Tuning an antibody against TerB

The starting design is an antibody Fv that sits against a largely helical face of the tellurite resistance protein TerB from Dyadobacter, touching it mostly through the heavy chain. Every structure here, and every gain, loss or neutral effect, is computed rather than measured.

Target: MKHSNLFAYVELSKFVEGLTLDPNRCRADLLSMHAYFKIIPSRMFSDKLAPEWDDLCNTVTRSGIAYDDEGRVMMNAVKNTIGQMSKDECLEIAERIVLLKQKVDDEF

Starting design: VH: QVQLVQSGAEVKKPGASVKVSCKASGFTFLVYEIHWVRQAPGQGLEWMGYIMLNDGYTKYNEKFKGKATMTSDTSASTAYMELSSLRSDDTAVYYCARLLFIKGSGNYWGQGTTVTVSS VL: DIVMTQSPSTLSASVGDRVTITCKASQSIGSKLAWYQQKPGKAPKLLISDASTLQSGVPSRFSGSGSGTEFTLTISSLQPDDFATYFCQQYGSRSITFGQGTKLEIK

Predicted complex (target, then binder):
């Protein structure tokens, strides 16, 4: 069975270091760290954990890209989605990232 | 307010088993990893492992594999730890704790459950 | 497992004294160290995380320092409420371990 690799381990750790599990801070932290959802492909995770990352990525892209009146990108899908989430939803996303990091750590 | 409340003290004979509960309340949506830590009389703290309440994922300290079994009831927000084949040196206070060292997270301990094993 | 060795095992001191408790890890844990205070019959109380980050509501006379393998807890001016047992705990590995404890007694 494939284990998560060092890239997932390192990058997910950096993501978690940028998070504060506080409902008044989670949105801002997720917005500042949004690139990690793109940088870390699910294939870097173990077969057991890759579905959890896929579901996180699907959740935080569900609102799609925001465009301006001229068809130019205003916000990528992650920023657009996180910007529309409630404080509680942002806290949930942050908590799921932290829990996934713990599971990756346990594989090493 | 986040709170961990454990079941009451137990007195058992050698060879019996005991199941300690730890009910979490005041948690946000995702219920956390719950650690079990024991403290024998006059001794230090010893980590036994953890369970994630939301899906039952467990990690054991190898020392306690075969002695301790951690389970959960997600709908009741309750973690359980069962100790089997009790011996007198299993006499200890058993704590449940949420130990998460992330910015903004809380560190929470139950009140402890005293398990006494005596003939 | 990462072994945490605490010293001293027992420390006698007077109110107003400056005390230092040391914790040594068997391998590097970076800054992933916590300090706890425990009074008889009570659960441990977290004082410091990340080696030096003071927890909310903990008096400023408590401080922590260190990284890698050696860490210290300092109480700058001991108060009557500070007589307790102190534990370090590492979380630099997936298997948590504690120091054996330091009992701080009134002289």
């Amino acid at each position: 069975m494939k284990h998560s690799n060092l890239f997932a381990y390192v990058e997910l750790s950096k993501f978690v270091e940028g998070l504060t599990l506080d409902p008044n801070r989670c949105r801002a932290d997720l917005l500042s760290m949004h690139a990690y959802f793109k940088i870390i492909p699910s294939r870097m995770f173990s077969d057991k954990l890759a579905p959890e990352w896929d579901d996180l990525c699907n959740t935080v892209t569900r609102s799609g890209i925001a465009y301006d009146d001229e068809g130019r990108v205003m916000m990528n899908a992650v920023k657009n989605t996180i910007g529309q989430m409630s404080k509680d939803e942002c806290l949930e996303i942050a908590e799921r990232i932290v829990l996934l990091k713990q599971k990756v750590d346990d594989e090493f | 307010q986040v709170q961990l409340v454990q079941s009451g003290a137990e007195v058992k004979k050698p060879g019996a088993s005991v199941k300690v509960s730890c009910k979490a309340s005041g948690f946000t949506f995702l219920v956390y990893e719950i650690h079990w830590v024991r403290q024998a009389p006059g001794q230090g703290l010893e980590w036994m492992g953890y369970i994630m309440l939301n899906d039952g994922y467990t990690k054991y300290n190898e020392k306690f594999k075969g002695k301790a079994t951690m389970t959960s009831d997600t709908s009741a927000s309750t973690a359980y730890m069962e100790l089997s084949s009790l011996r007198s040196d299993d006499t200890a206070v058993y704590y449940c704790a949420r130990l998460l060292f992330i910015k903004g997270s809380g560190n929470y301990w139950g009140q402890g459950t005293t398990v006494t094993v005596s003939s | 497992d990462i072994v945490m060795t605490q010293s001293p095992s027992t420390l006698s001191a007077s109110v107003g004294d400056r005390v230092t408790i040391t914790c040594k890890a068997s391998q590097s844990i970076g800054s992933k160290l916590a300090w706890y205070q425990q009074k008889p019959g009570k659960a441990p109380k977290l004082l410091i995380s990340d080696a030096s980050t003071l927890q909310s509501g903990v008096p400023s006379r408590f401080s922590g320092s260190g990284s890698g393998t050696e860490f210290t807890l300092t109480i700058s001016s001991l108060q009557p409420d500070d007589f307790a047992t102190y534990f370090c705990q590492q979380y630099g590995s997936r298997s948590i371990t504690f120091g054996q404890g330091t009992k701080l007694e009134i002289k």

Numbering is sequential along each chain, not by an antibody scheme. The first heavy-chain binding loop, CDR-H1, lies by target E92, E95 and R96. CDR-H2 meets target L99, K103 and D106, while CDR-H3 reaches target V98 and the loop around L21. Light-chain CDR-L3 touches the target's C-terminal end.

Problem: What does heavy-chain L100V do in CDR-H3?

Solution: It ranks worse than the start. The leucine rests against target V98, and the shorter valine may not reach this hydrophobic patch, though the variant cannot be placed reliably.

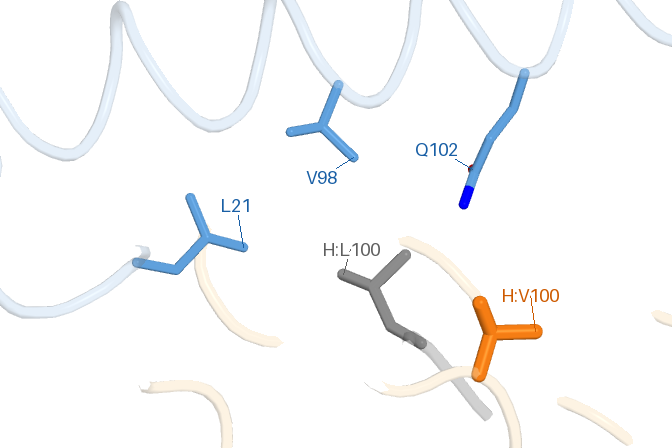
Heavy-chain L100V, with the old side chain gray, the new one orange, and target L21, V98 and Q102 blue. Dashes in these pictures mark polar contacts in a single prediction; the text counts only contacts that most of the models share.

Problem: How does heavy-chain Y50W fare in CDR-H2?

Solution: It ranks about level with the parent, the best design so far, and is not kept. Tryptophan gives up tyrosine's hydrogen bond to target D106, and heavy-chain L100 leaves target V98. A new salt bridge from heavy-chain K59 to target D106 may compensate.

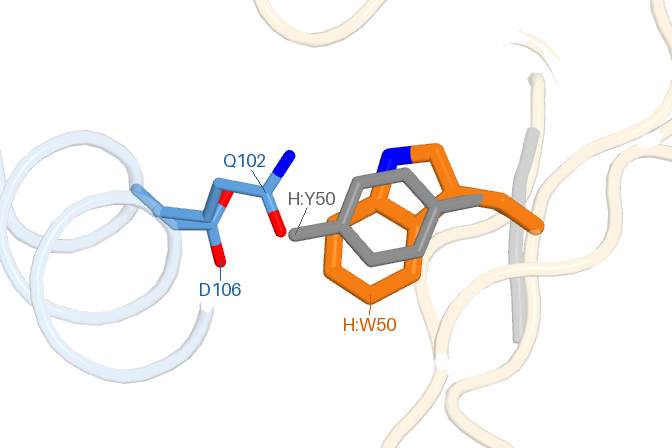
Heavy-chain Y50W with target Q102 and D106.

Problem: What follows from heavy-chain K103V in CDR-H3?

Solution: The predicted effect is negative. The lysine lies against target T20, hydrogen-bonds to the backbone of target E17, and pairs backbone to backbone with target L21. Valine has no side-chain donor, a possible cause, but its binding geometry is uncertain.

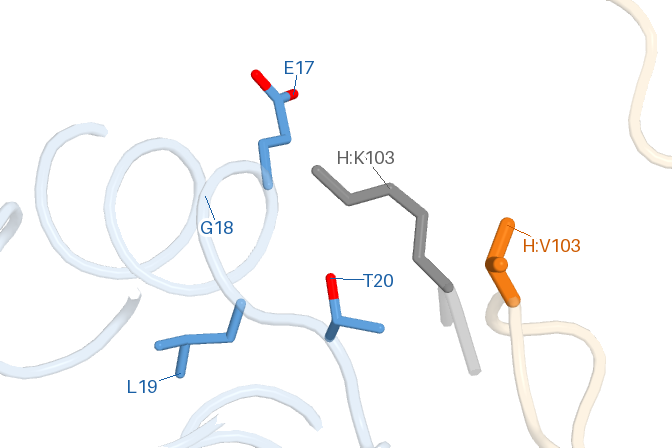
Heavy-chain K103V with target E17, G18, L19 and T20.

Problem: What about light-chain R94L in CDR-L3?

Solution: This design is predicted to bind worse. Arginine touches target D105, D106 and F108 and hydrogen-bonds to the D106 backbone. No dependable model emerges, but a nonpolar leucine plausibly suits this acidic patch poorly.

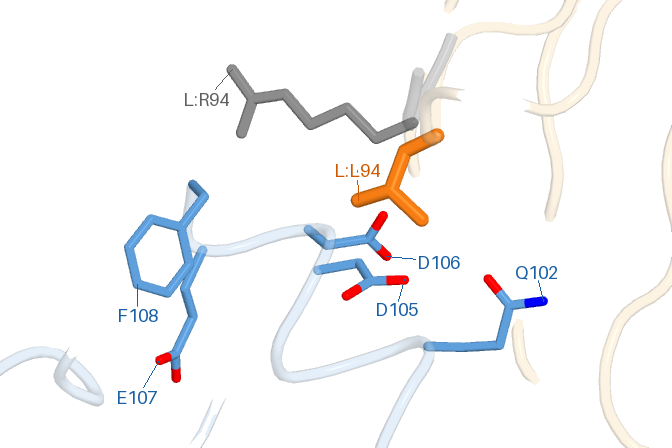
Light-chain R94L laid onto the parent's pose, with target Q102 and D105 through F108.

Problem: How does light-chain R94K compare?

Solution: It ranks worse than the parent. Lysine keeps the positive charge near target D105 and D106, so charge alone seems unable to replace arginine's contacts. Its own contacts remain unresolved.

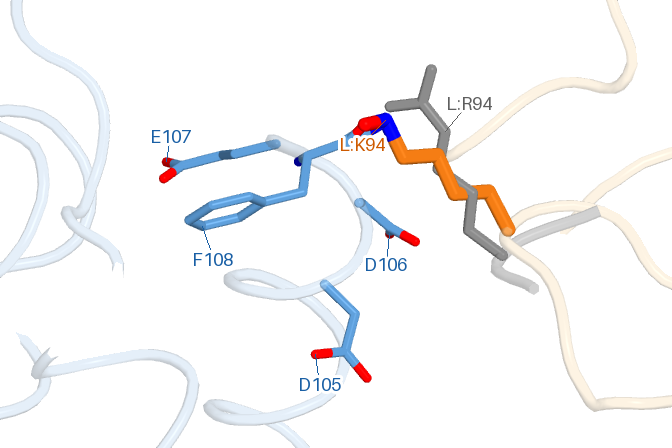
Light-chain R94K with target D105, D106, E107 and F108.

Problem: What happens with heavy-chain K103N?

Solution: The mutation is computed to be unfavorable. Asparagine can donate hydrogen bonds but may be too short to reach the target E17 backbone, an inference with no reliable structure to check it.

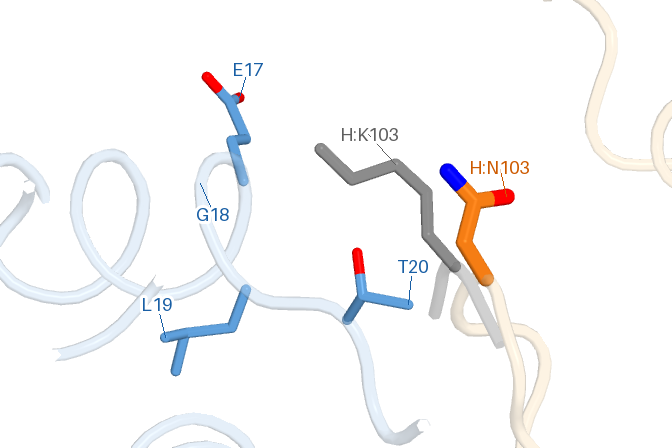
Heavy-chain K103N beside target E17 through T20.

Problem: And heavy-chain K103S?

Solution: It is predicted to destabilize the complex, and its placement is unclear. With valine, asparagine and serine all falling behind, lysine's length, charge or both appear to matter beside target E17.

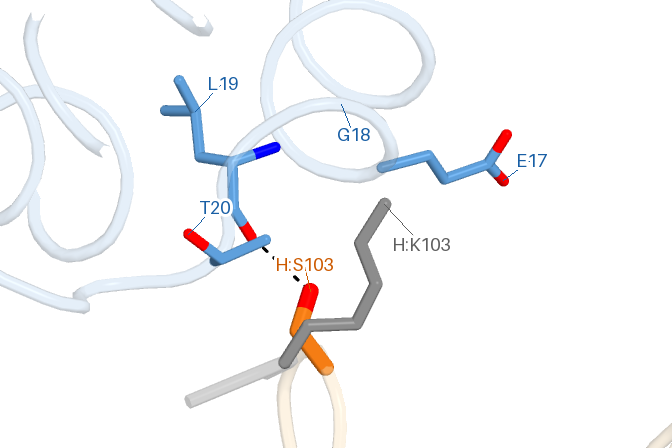
Heavy-chain K103S beside target E17 through T20.

Problem: What does heavy-chain E33A do in CDR-H1?

Solution: It is predicted to bind far better and becomes the parent. Glutamate only grazes target Q102, and alanine only grazes target L99 and Q102. Elsewhere, heavy-chain F29 gains contact with target E95, and heavy-chain L100 shifts from target V98 to L21. The likely benefit is removing a charge that sheds water at the interface without finding a partner.

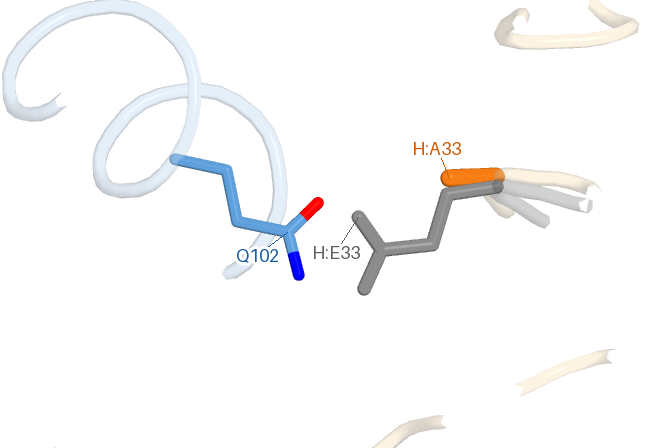
Heavy-chain E33A with target Q102.

Problem: How does heavy-chain S105Y fare in CDR-H3?

Solution: It ranks far worse than the new parent. Serine fits against target L21, where a bulky ring may find no room, although the variant gives no trustworthy structure.

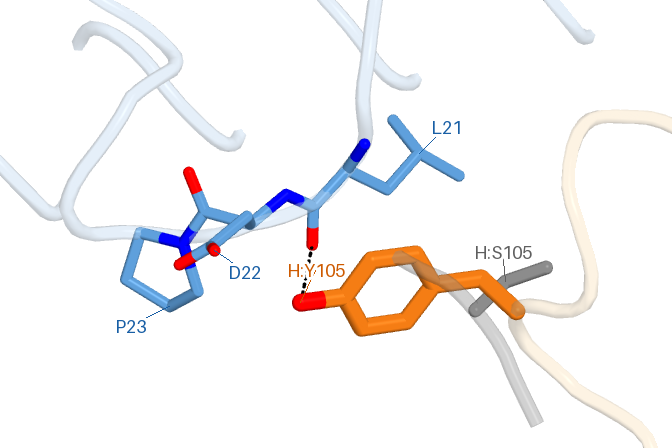
Heavy-chain S105Y with target L21, D22 and P23.

Problem: What comes of heavy-chain D55E in CDR-H2?

Solution: The predicted effect is strongly negative. Aspartate forms a salt bridge with target K103 while sitting near the like-charged target E52. An extra methylene could upset that balance of attraction and repulsion, but where the glutamate settles is unknown.

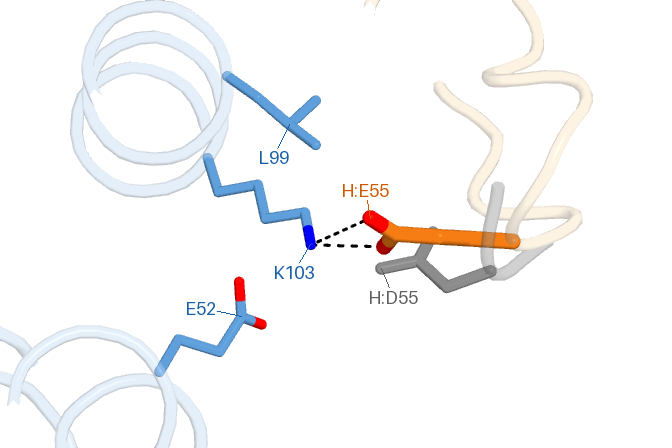
Heavy-chain D55E with target E52, L99 and K103.

Problem: What about heavy-chain F101L in CDR-H3?

Solution: It is predicted to stabilize the complex and is carried forward. Phenylalanine has no lasting target contact, whereas leucine nestles against target V98, perhaps fitting where a rigid ring cannot. Heavy-chain K103 also gains a hydrogen bond to the target L19 backbone, while heavy-chain L100 loses target L21.

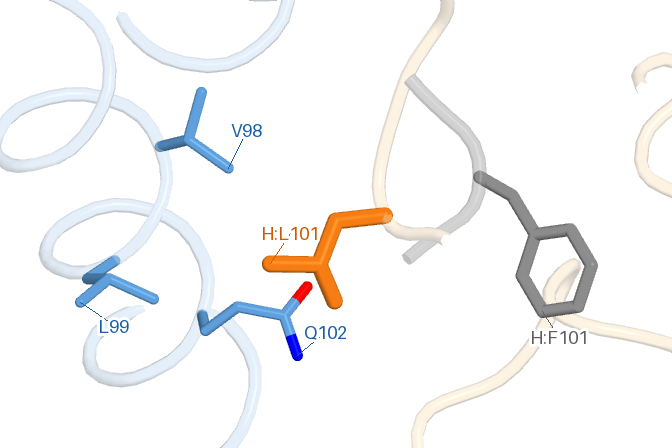
Heavy-chain F101L with target V98, L99 and Q102.

Problem: What does light-chain R94S do in this parent?

Solution: It is computed to be favorable and is kept. Arginine's contact with target D105 and its bond to the D106 backbone give way to a serine hydrogen bond with D106. Heavy-chain K59 gains a salt bridge to that aspartate, possibly because serine leaves room that leucine or lysine would not, though those were tried in an earlier parent. Heavy-chain L100 regains target L21, and heavy-chain K103 loses its bond to target L19.

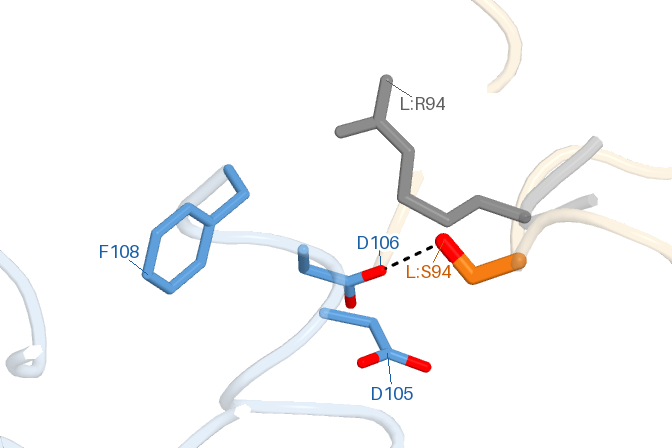
Light-chain R94S with target D105, D106 and F108.

Problem: How does heavy-chain F29L fare in CDR-H1?

Solution: It is predicted to bind worse. Phenylalanine spans target L91, E92 and E95, while leucine holds no steady contact, suggesting that this stretch of helix suits a broad ring. Among other shifts, heavy-chain T28 and V31 lose target D88 and L99, respectively, and gains in the other heavy-chain loops apparently do not compensate.

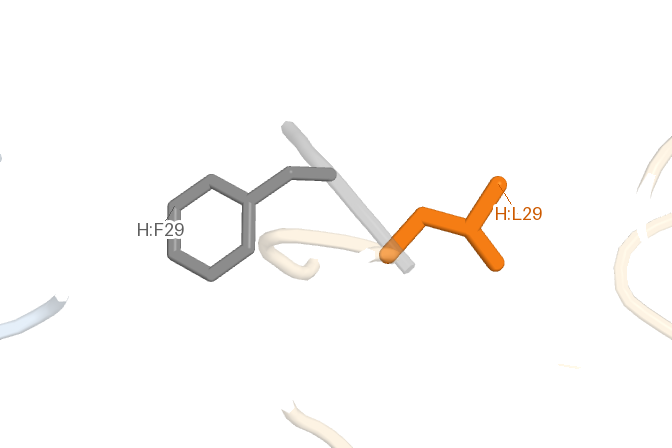
Heavy-chain F29L, with the old binder laid onto the new pose.

Problem: What happens with heavy-chain L101R?

Solution: The predicted effect is neutral, so leucine stays. In the current parent, that leucine no longer touches the target consistently. Arginine adds a salt bridge to target E95 and contacts with V98 and Q102, but heavy-chain L100 loses target L21 and V98, which may help cancel the gain.

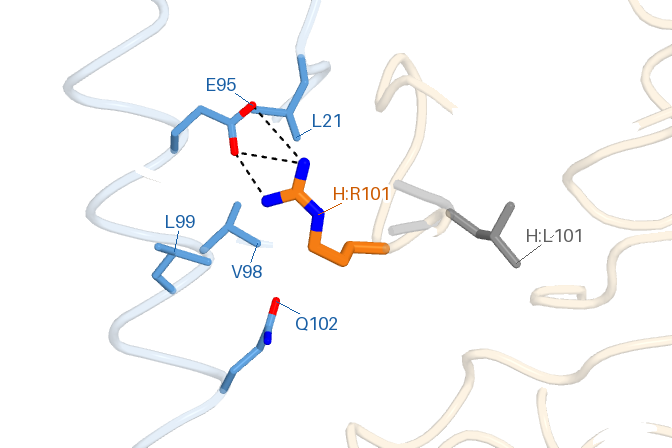
Heavy-chain L101R with target L21, E95, V98, L99 and Q102.

Problem: What follows from heavy-chain A33Y?

Solution: It is computed to be highly unfavorable. Tyrosine presses against target L99, which alanine merely brushes, and heavy-chain T28 loses target D88. These contacts hardly explain so large a drop, but alanine's advantage over both glutamate and tyrosine suggests that space is tight.

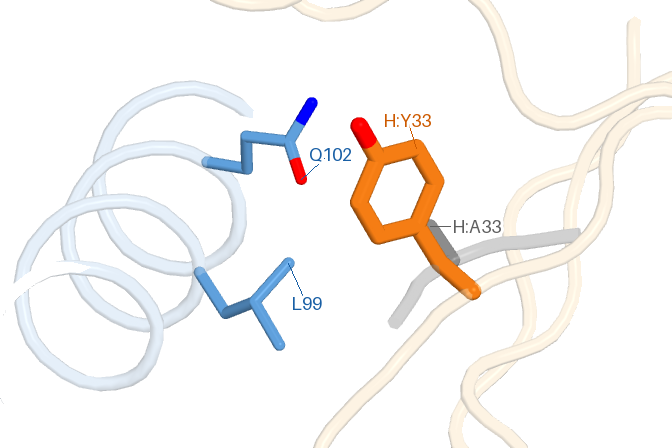
Heavy-chain A33Y with target L99 and Q102.

Problem: What does heavy-chain Y32F do in CDR-H1?

Solution: It ranks about the same, and the parent stands. Without its hydroxyl, the ring leaves target E95 and just skims target L99. Heavy-chain F29 and V31 lose some helix contacts, perhaps offset as heavy-chain F29, M52 and Y57 pick up packing against target D88, Q102 and D106, respectively.

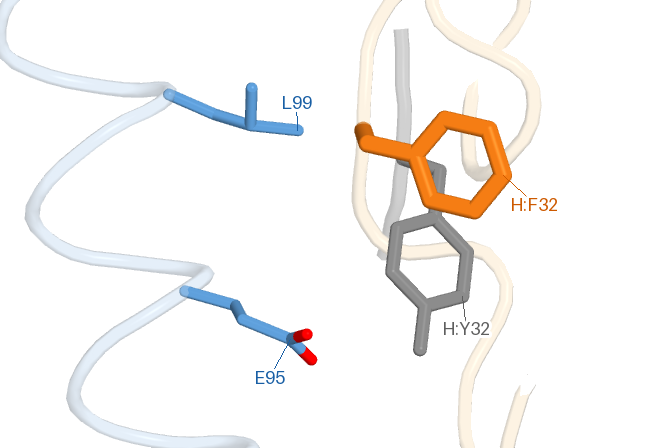
Heavy-chain Y32F with target E95 and L99.

The best design combines heavy-chain E33A and F101L with light-chain R94S. It ranks far better than the start, and its interface is modelled with confidence.

Final design: VH: QVQLVQSGAEVKKPGASVKVSCKASGFTFLVYAIHWVRQAPGQGLEWMGYIMLNDGYTKYNEKFKGKATMTSDTSASTAYMELSSLRSDDTAVYYCARLLLIKGSGNYWGQGTTVTVSS VL: DIVMTQSPSTLSASVGDRVTITCKASQSIGSKLAWYQQKPGKAPKLLISDASTLQSGVPSRFSGSGSGTEFTLTISSLQPDDFATYFCQQYGSSSITFGQGTKLEIK

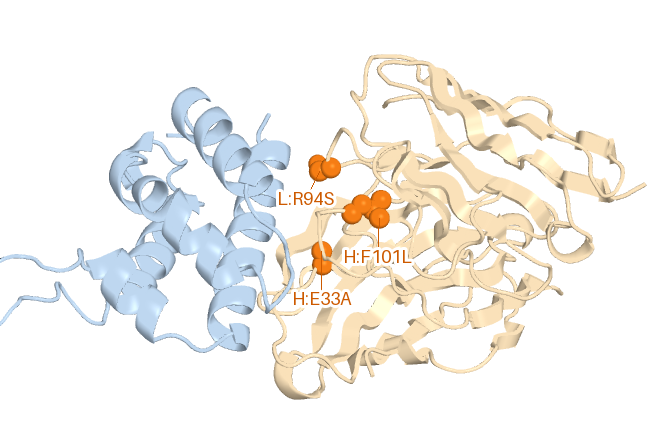
The final complex, with the target pale blue, the binder pale orange and the side chains that differ from the start as orange spheres.

Against this target, the predictions favor an aromatic ring at heavy-chain 29 along target L91, E92 and E95, and aliphatic side chains at heavy-chain 100 to 102 near target L21 and V98, with arginine tolerated at 101. They favor lysine at heavy-chain 103 for the target E17 backbone, and aspartate at heavy-chain 55 for target K103. Target D106 is best served by a polar cluster of heavy-chain Y50, Y57 and K59 and a small light-chain S94. The final model also pairs heavy-chain R98 with target E95 and light-chain K32 with target E17, though no mutation tests these salt bridges.

The predictions also favor keeping heavy-chain 33 and 105 small. In that chain, they argue against glutamate at 33 or 55, tyrosine at 33 or 105, and shorter side chains at 100 or 103.